Design review of an antibody Fv against Prevotella RteC

The target was the RteC protein from Prevotella, possibly a single domain of it, with this sequence: MDIDKLITEALDKVNKEIEKSRTGKDTDRALPIAMLLNIKLELTKMLGILDKTKYHPSYPRFLLDYPDTKLADILLDVSYKYKKMT

The starting binder was an antibody Fv with a heavy chain (HC) and a light chain (LC): VH: QVQLVQSGAEVKKPGASVKVSCKAFGYTFTDRLIHWVRQAPGQGLEWVGWIFPKNGKTRYAQKFQGRVTMTRDTSISTAYMELSRLRSDDTAVYYCARLRYTEDGIILSWGQGTMVTVSS VL: DIQMTQSPSSVSASVGDRVTIACQASQYVYMGLNWYQQRPGKAPQLLIYAADDLESGVPSRFSGSGSGTDFTLTINSLQPEDFATYYCQQLTLSTATFGGGTKLEIK

Here is the predicted structure of the unmutated complex.
Amino acid sequence: MDIDKLITEALDKVNKEIEKSRTGKDTDRALPIAMLLNIKLELTKMLGILDKTKYHPSYPRFLLDYPDTKLADILLDVSYKYKKMT
Amino acid sequence: QVQLVQSGAEVKKPGASVKVSCKAFGYTFTDRLIHWVRQAPGQGLEWVGWIFPKNGKTRYAQKFQGRVTMTRDTSISTAYMELSRLRSDDTAVYYCARLRYTEDGIILSWGQGTMVTVSS
Amino acid sequence: DIQMTQSPSSVSASVGDRVTIACQASQYVYMGLNWYQQRPGKAPQLLIYAADDLESGVPSRFSGSGSGTDFTLTINSLQPEDFATYYCQQLTLSTATFGGGTKLEIK
């Protein structure tokens, strides 16, 4: 599994969700815009630092409040795979 | 120590309802989903649904839609599963389970189970 | 809804054998593919989480592998205490689904 490809795909999904929020097209199950913006910054940093010893994303624990959100599942998966790479 | 303690065994007749309780200890009850899973004698594990105690939102497996109601009382850290219009094939052990996040994944932590017997 | 298909439904094997149990998902499984062991008359116990991580106290003869839709549980050098039923489970924040189970009988 190609971790840089997974991160890039997650960034695309996060960017699309940000656009939905800014245009009022998001659902009531969407992640808050402030959370999406922070996750975008973290994913960008992860893509630039493909080394789990140098960067540890903090966003995963905040996703636990959003159990009915598919994007949260995807973002948890990415963080897990980032931690397992070497 | 995190623990889920369930109500005692129940014997019911067909057509009745049963309400199983699941009391949480050792963590902030509202922070994690409570899943309900059942197992009929000699059969596999079957997911019934979940409740999120923070807001009371639920999701039920399609098989149980219309017969199951999951609720909670946050003041006593207790989740409930009520199954109505019982039939003999609802005889099973019913488990509650808390969602748990670890550094390496997500898992369920299980209660001890509640035997529900439906017989004439 | 995601469906989890386990195979075989039962297997008979001898002490010392290698046994492999398969689990196939109808959709991509994000991270939470878990394996449980259930001995007769007991509650299910977690063996493996996140497809390949052993739960604390689980013997190293158990291993998990796979990703996406295809997963396996392997028991190397089968022991008498491994007589049990094994379940895979998909678990995400939004869903939980179990496989149908594999009953392992020891000759």
């Amino acid at each position: 599994m190609d971790i840089d490809k997974l991160i890039t795909e997650a960034l695309d999904k996060v960017n699309k969700e940000i656009e939905k929020s800014r245009t009022g097209k998001d659902t009531d199950r969407a992640l808050p815009i402030a959370m999406l913006l922070n996750i975008k910054l973290e994913l960008t940093k992860m893509l630039g630092i493909l080394d789990k010893t140098k960067y540890h994303p903090s966003y995963p624990r905040f996703l636990l409040d959003y159990p009915d959100t598919k994007l949260a599942d995807i973002l948890l998966d990415v963080s897990y795979k980032y931690k397992k790479m070497t | 120590q995190v623990q889920l303690v369930q109500s005692g065994a129940e014997v019911k007749k067909p057509g009745a309802s049963v309400k199983v309780s699941c009391k949480a200890f050792g963590y902030t009850f509202t922070d994690r989903l409570i899943h309900w899973v059942r197992q009929a004698p000699g059969q596999g594990l079957e997911w019934v649904g979940w409740i999120f105690p923070k807001n009371g939102k639920t999701r039920y497996a399609q098989k149980f839609q219309g017969r199951v109601t999951m609720t909670r009382d946050t003041s006593i850290s207790t989740a409930y599963m009520e199954l109505s219009r019982l039939r003999s094939d609802d005889t099973a052990v019913y488990y509650c389970a808390r969602l748990r996040y670890t550094e390496d994944g997500i898992i369920l932590s299980w209660g001890q189970g509640t035997m529900v017997t439906v017989s004439s | 809804d995601i469906q989890m298909t386990q195979s075989p439904s039962s297997v008979s094997a001898s002490v010392g054998d290698r046994v492999t149990i398969a689990c196939q998902a109808s959709q991509y499984v994000y991270m939470g593919l878990n394996w449980y062991q259930q001995r007769p008359g007991k509650a299910p116990q977690l063996l493996i989480y996140a497809a390949d991580d052993l739960e604390s106290g689980v013997p190293s003869r158990f291993s998990g592998s796979g990703s996406g839709t295809d997963f396996t549980l392997t028991i190397n050098s089968l022991q008498p205490e491994d007589f049990a039923t094994y379940y895979c489970q998909q678990l995400t924040l939004s869903t939980a689904t179990f496989g149908g189970g594999t009953k392992l009988e020891i000759k």

The site ran from target P60 to K84, across two helical stretches and the loop between them. It offered nonpolar surface at L64, P67, L76 and Y80, acids at D65, D68, D73 and D77, and a basic end at K81, K83 and K84. Binder residues always carry HC or LC here, and all others belong to the target. Numbering is sequential along each chain. All structures were computed, and each change in binding reflects how a structure prediction model rated the mutant's interface, not a measurement. Each mutant was made from and compared with the parent, the best design up to that point.

LC L93->F was predicted to destabilize the complex severely. The leucine had nestled against L63, L64, A72 and L76 and made a backbone hydrogen bond to D73. With phenylalanine, the binder could not be placed reliably, suggesting that this hydrophobic pocket demanded the right shape as well as nonpolar character.

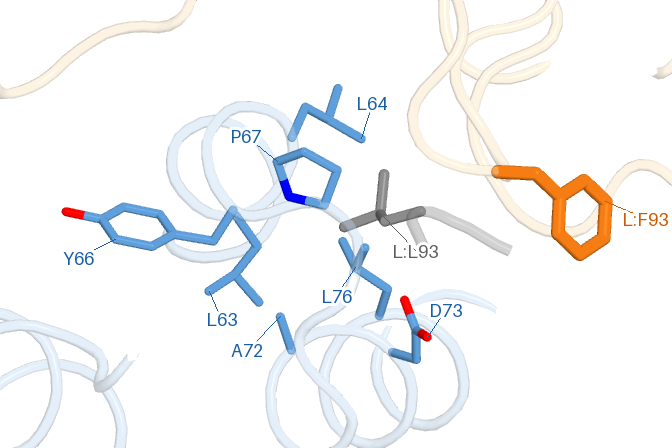
LC L93->F beside target L63, L64, A72 and L76, with the old side chain gray, the new one orange and target residues blue. These views use one predicted model apiece and draw its polar contacts as dashes; some don't hold up in repeat predictions, and the text doesn't count them.

HC W50->K was expected to reduce affinity. The tryptophan had rested against D68 in the target loop. Although lysine could in principle pair with that acid, no dependable binding mode emerged, so the broad ring probably mattered more than a complementary charge.

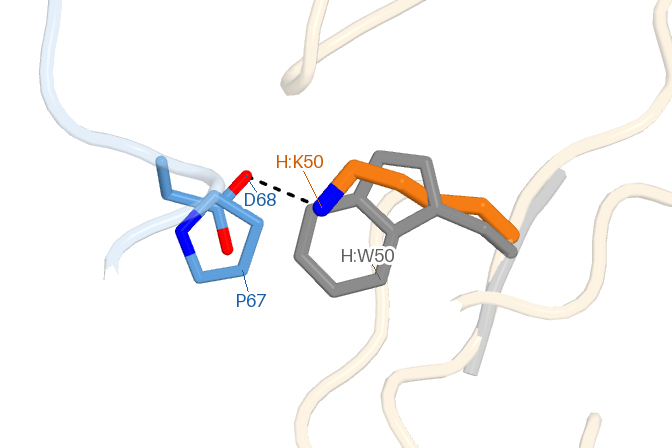
HC W50->K near target P67 and D68.

With LC L93->H, predicted binding fell sharply. The leucine's fit against L63, L64, A72 and L76 gave way to an uncertain complex. Histidine is flat like phenylalanine and more polar, and the pocket appeared to prefer a branched aliphatic side chain to either ring.

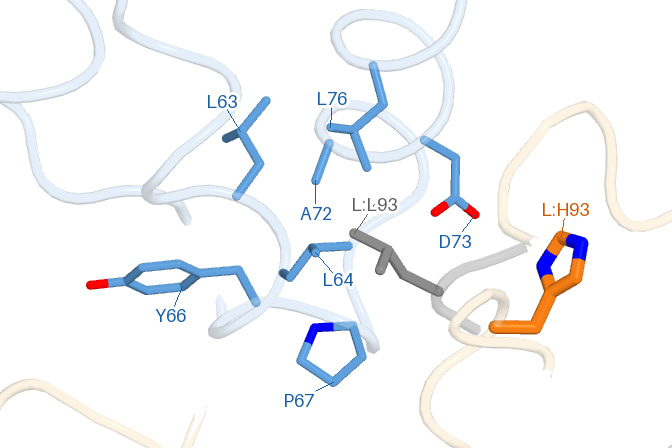
LC L93->H among target L63, L64, A72 and L76.

The double mutant HC Y101->K and LC L93->K was predicted to diminish binding greatly. The tyrosine had covered P60 and L64, next to the leucine's pocket, and the mutant had no well-defined placement. Putting two charges on nonpolar surface was plausibly costly, though their separate effects could not be told apart.

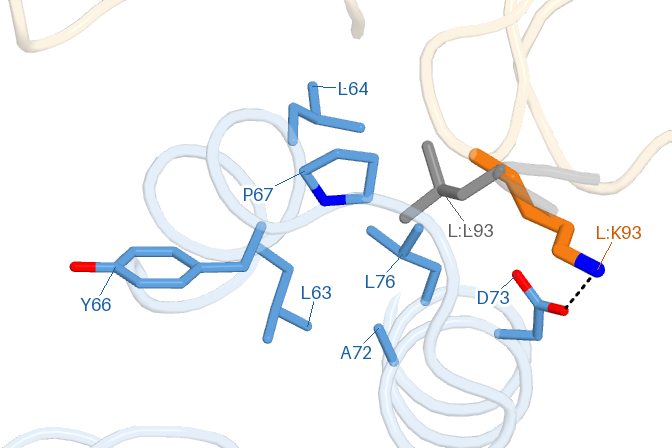
LC L93->K with target L63, L64, A72 and L76.

LC T92->E was expected to reduce affinity markedly. The threonine had lain against D73, and the glutamate mutant could not be docked with confidence. A longer side chain may have crowded this spot, with repulsion from D73 a possible further cost.

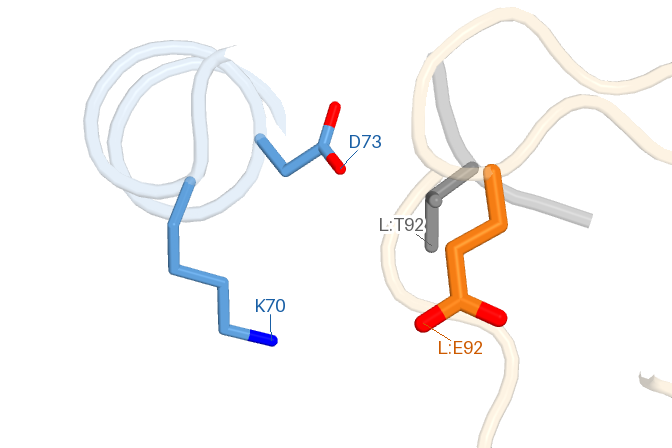
LC T92->E near target K70 and D73.

Together, HC L99->R and HC I106->F were predicted to stabilize the complex, and this mutant became the parent. Neither original residue had touched the target consistently. The phenylalanine now lay against L64 and L76, while the arginine only grazed L64. Elsewhere, LC Y28 gained packing and a hydrogen bond with D77, LC Y30 reached D73, and LC T92 lost its packing against D73. Fuller coverage of the hydrophobic patch was a reasonable explanation, but neither mutation was tested alone.

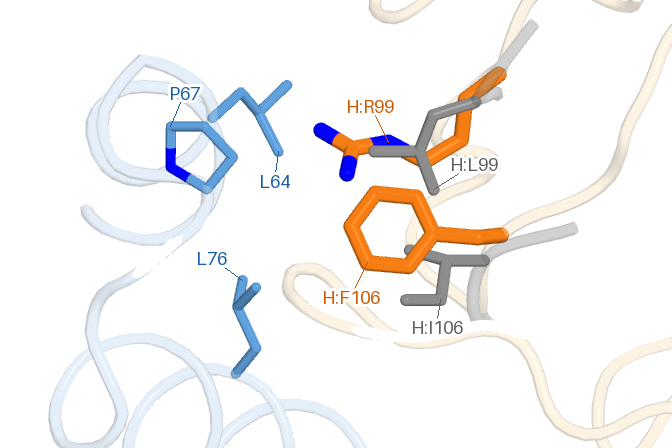
HC L99->R and HC I106->F with target L64, P67 and L76.

LC G32->P was predicted to diminish binding. Proline pressed against Y80, which the glycine had only brushed, and LC L93 added contact with D73. However, LC Y28 lost its hold on D77 and LC Y30 left D73. The rigid proline may have distorted the loop carrying both tyrosines, outweighing its own new contact.

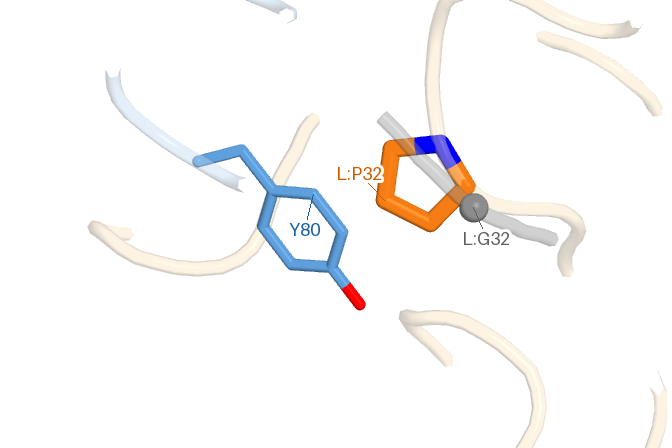
LC G32->P beside target Y80.

LC S94->T was expected to enhance affinity and was carried forward. The serine had formed hydrogen bonds to D73 and the backbone of P67. Threonine kept the bond to D73 and traded the other for packing against P67, D68 and D73, while HC R99 gained a hydrogen bond to the L64 backbone. The added methyl group probably filled space beside the target loop without sacrificing the hydroxyl.

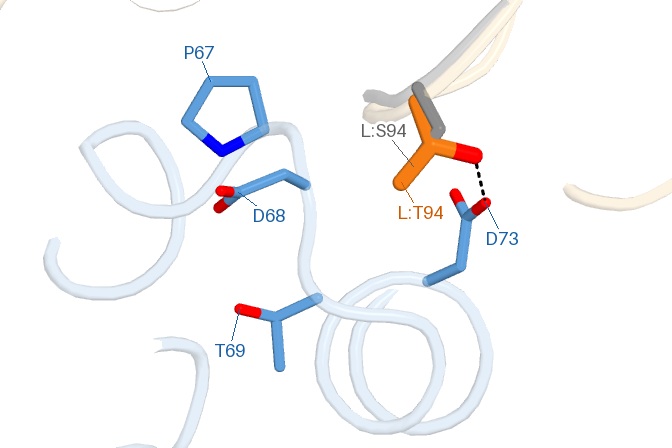
LC S94->T with target P67, D68, T69 and D73.

Combining HC W50->V with HC D104->V was predicted to destabilize the complex greatly. In the parent, the tryptophan had covered P67 and D68, whereas the aspartate had scarcely reached Y80. The mutant gave no trustworthy structure of the complex. Losing the ring was a likely contributor, given the earlier lysine result, but either valine could have done harm.

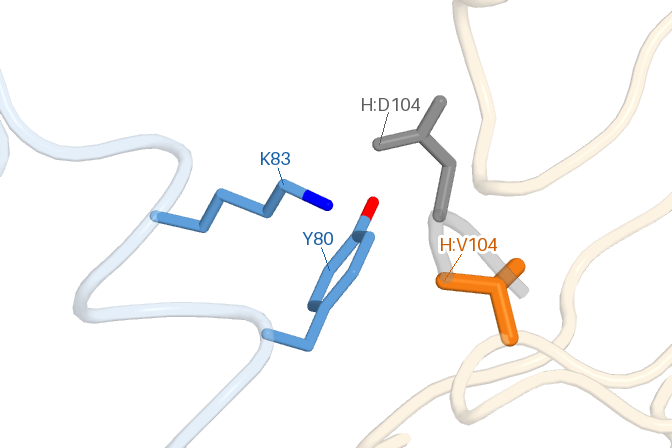
HC D104->V near target Y80 and K83, with the mutant laid onto the parent's pose.

For HC W50->G, the expected loss of affinity was large. Glycine removed the whole side chain that had leaned on P67 and D68, and the binder's position became uncertain. This supported the inference that the target loop needed a broad surface to rest on.

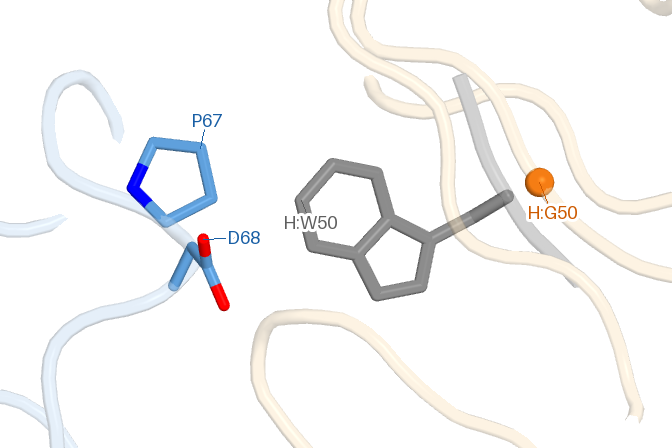
HC W50->G beside target P67 and D68.

LC D52->W was predicted to diminish binding sharply. The aspartate had formed a salt bridge with K84, whereas tryptophan found no lasting contact. The hydrogen bond from HC R99 to L64 and the packing of LC Y30 against D73 also disappeared. At this basic end of the site, bulk apparently could not replace a well-placed charge.

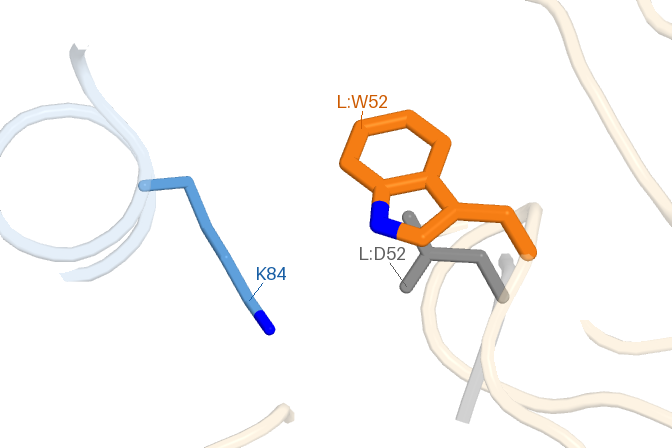
LC D52->W near target K84.

The pair HC D104->W and HC F106->S was expected to reduce affinity. Tryptophan turned a glancing contact with Y80 into packing against Y80 and K83, but serine gave up the phenylalanine's contacts with L64 and L76. HC E103, LC Y30 and LC M31 picked up contacts, while HC K54 lost packing against D65, HC Y101 left P60, and HC R99 lost its bond to L64. Gains at the rim seemed not to repay losses at the hydrophobic center, although the two mutations were not separated.

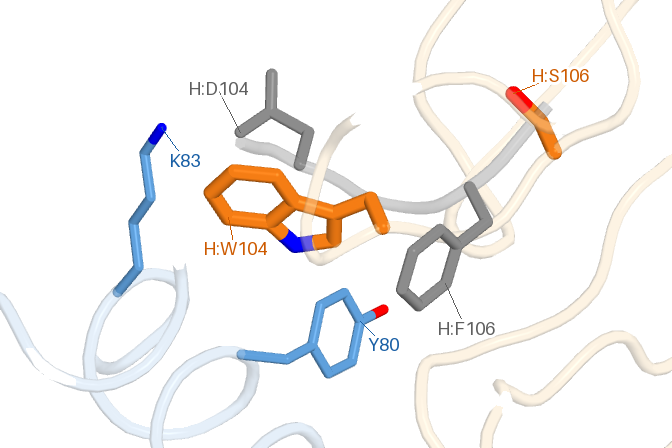
HC D104->W and HC F106->S with target Y80 and K83, the parent laid onto the mutant's pose.

A steep drop in predicted binding followed LC Y30->N. The tyrosine had stretched along the helix over D73, I74 and D77, and no reliable arrangement was found without it. Asparagine was probably too small and polar to cover that surface.

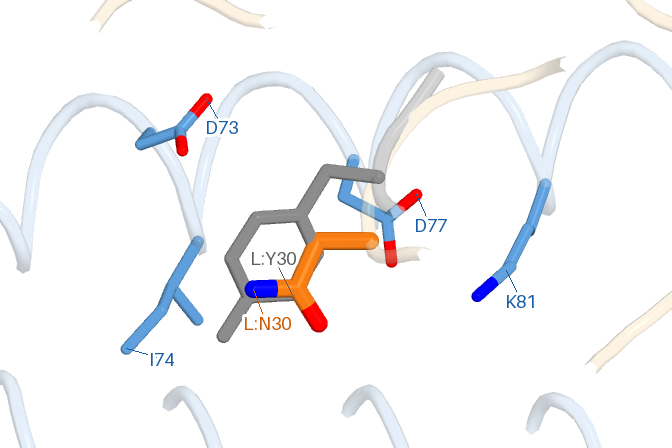
LC Y30->N with target D73, I74, D77 and K81.

LC T92->R was predicted to destabilize the complex strongly. In this parent the threonine had made a hydrogen bond to D73. Arginine offered that acid an opposite charge, yet left the docking unresolved. Since glutamate had also fared badly, limited room seemed a better explanation than charge.

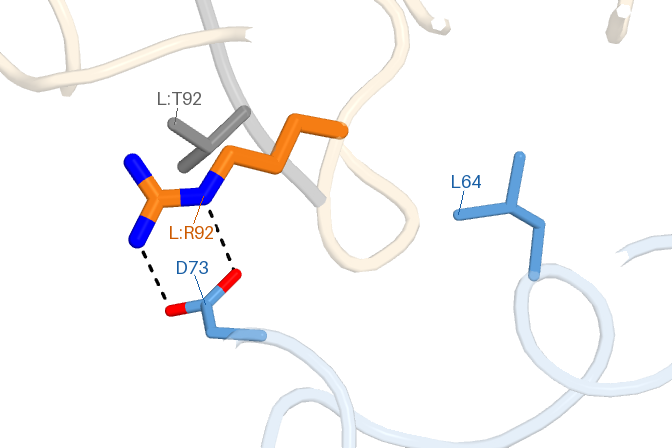
LC T92->R near target L64 and D73.

LC A96->S was predicted to boost binding, and this mutant became the parent. Neither alanine nor serine made a persistent contact with the target, so the contacts did not explain the gain.

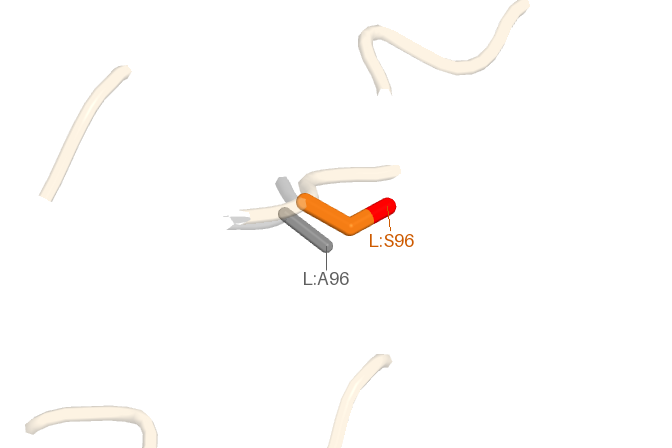
LC A96->S, with no target residue close enough to be drawn.

LC Y28->A together with LC D52->E was expected to reduce affinity greatly. The tyrosine had formed hydrogen bonds to D77 and K81, and the aspartate had paired with K84. Neither replacement held a contact, even though glutamate preserved the charge. The binder shifted, LC Y30 came away from D73 and I74, and D68 gained packing from HC W50 while losing it from HC K57. The light chain seemed to have lost its anchorage along the helix, but neither mutation could be blamed alone.

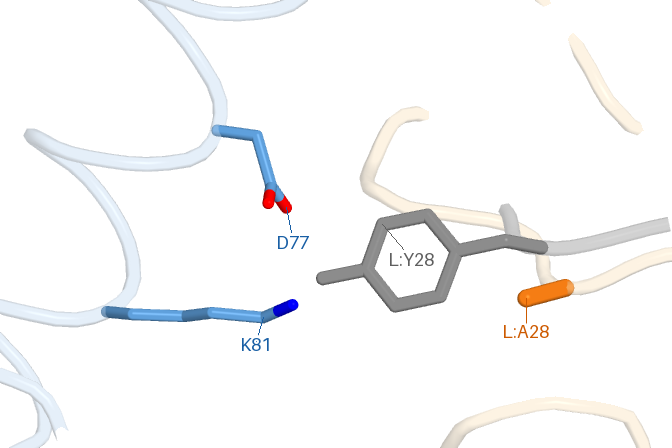
LC Y28->A beside target D77 and K81.

The best design carried HC L99->R, HC I106->F, LC S94->T and LC A96->S. It was predicted to bind far better than the start, with a confidently modelled interface. Its sequence was: VH: QVQLVQSGAEVKKPGASVKVSCKAFGYTFTDRLIHWVRQAPGQGLEWVGWIFPKNGKTRYAQKFQGRVTMTRDTSISTAYMELSRLRSDDTAVYYCARRRYTEDGFILSWGQGTMVTVSS VL: DIQMTQSPSSVSASVGDRVTIACQASQYVYMGLNWYQQRPGKAPQLLIYAADDLESGVPSRFSGSGSGTDFTLTINSLQPEDFATYYCQQLTLTTSTFGGGTKLEIK

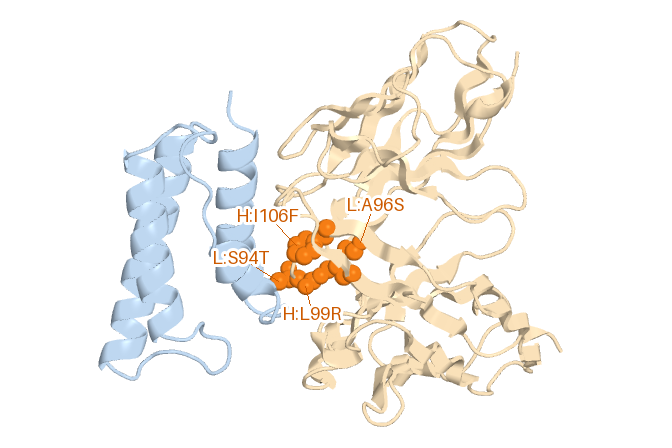
The final complex, with the target pale blue, the binder pale orange and side chains that differ from the start as orange spheres.

Overall, the predictions favored close nonpolar coverage of the patch around L64 and L76. That meant leucine at LC 93 and aromatic rings at HC 101 and HC 106, with HC R99 bonding to the L64 backbone. The target loop was best served by tryptophan at HC 50 against P67, alongside HC L33 and HC F52, while HC K54 and HC K57 paired with D65 and D68. Near D73, the predictions favored small hydroxyl-bearing side chains, with threonine at both LC 92 and LC 94. Along the helix they favored tyrosines at LC 28 and LC 30, and at the basic end a short acid at LC 52, joined by LC D53, to meet K84. Serine was preferred at LC 96 for no evident structural reason.

The predictions argued against rings or charges at LC 93, long charged side chains at LC 92, proline at LC 32, and giving up the aromatic surface of HC W50 or LC Y30. Neither a complementary charge nor an extra contact was favored when it cost packing that already fitted the target.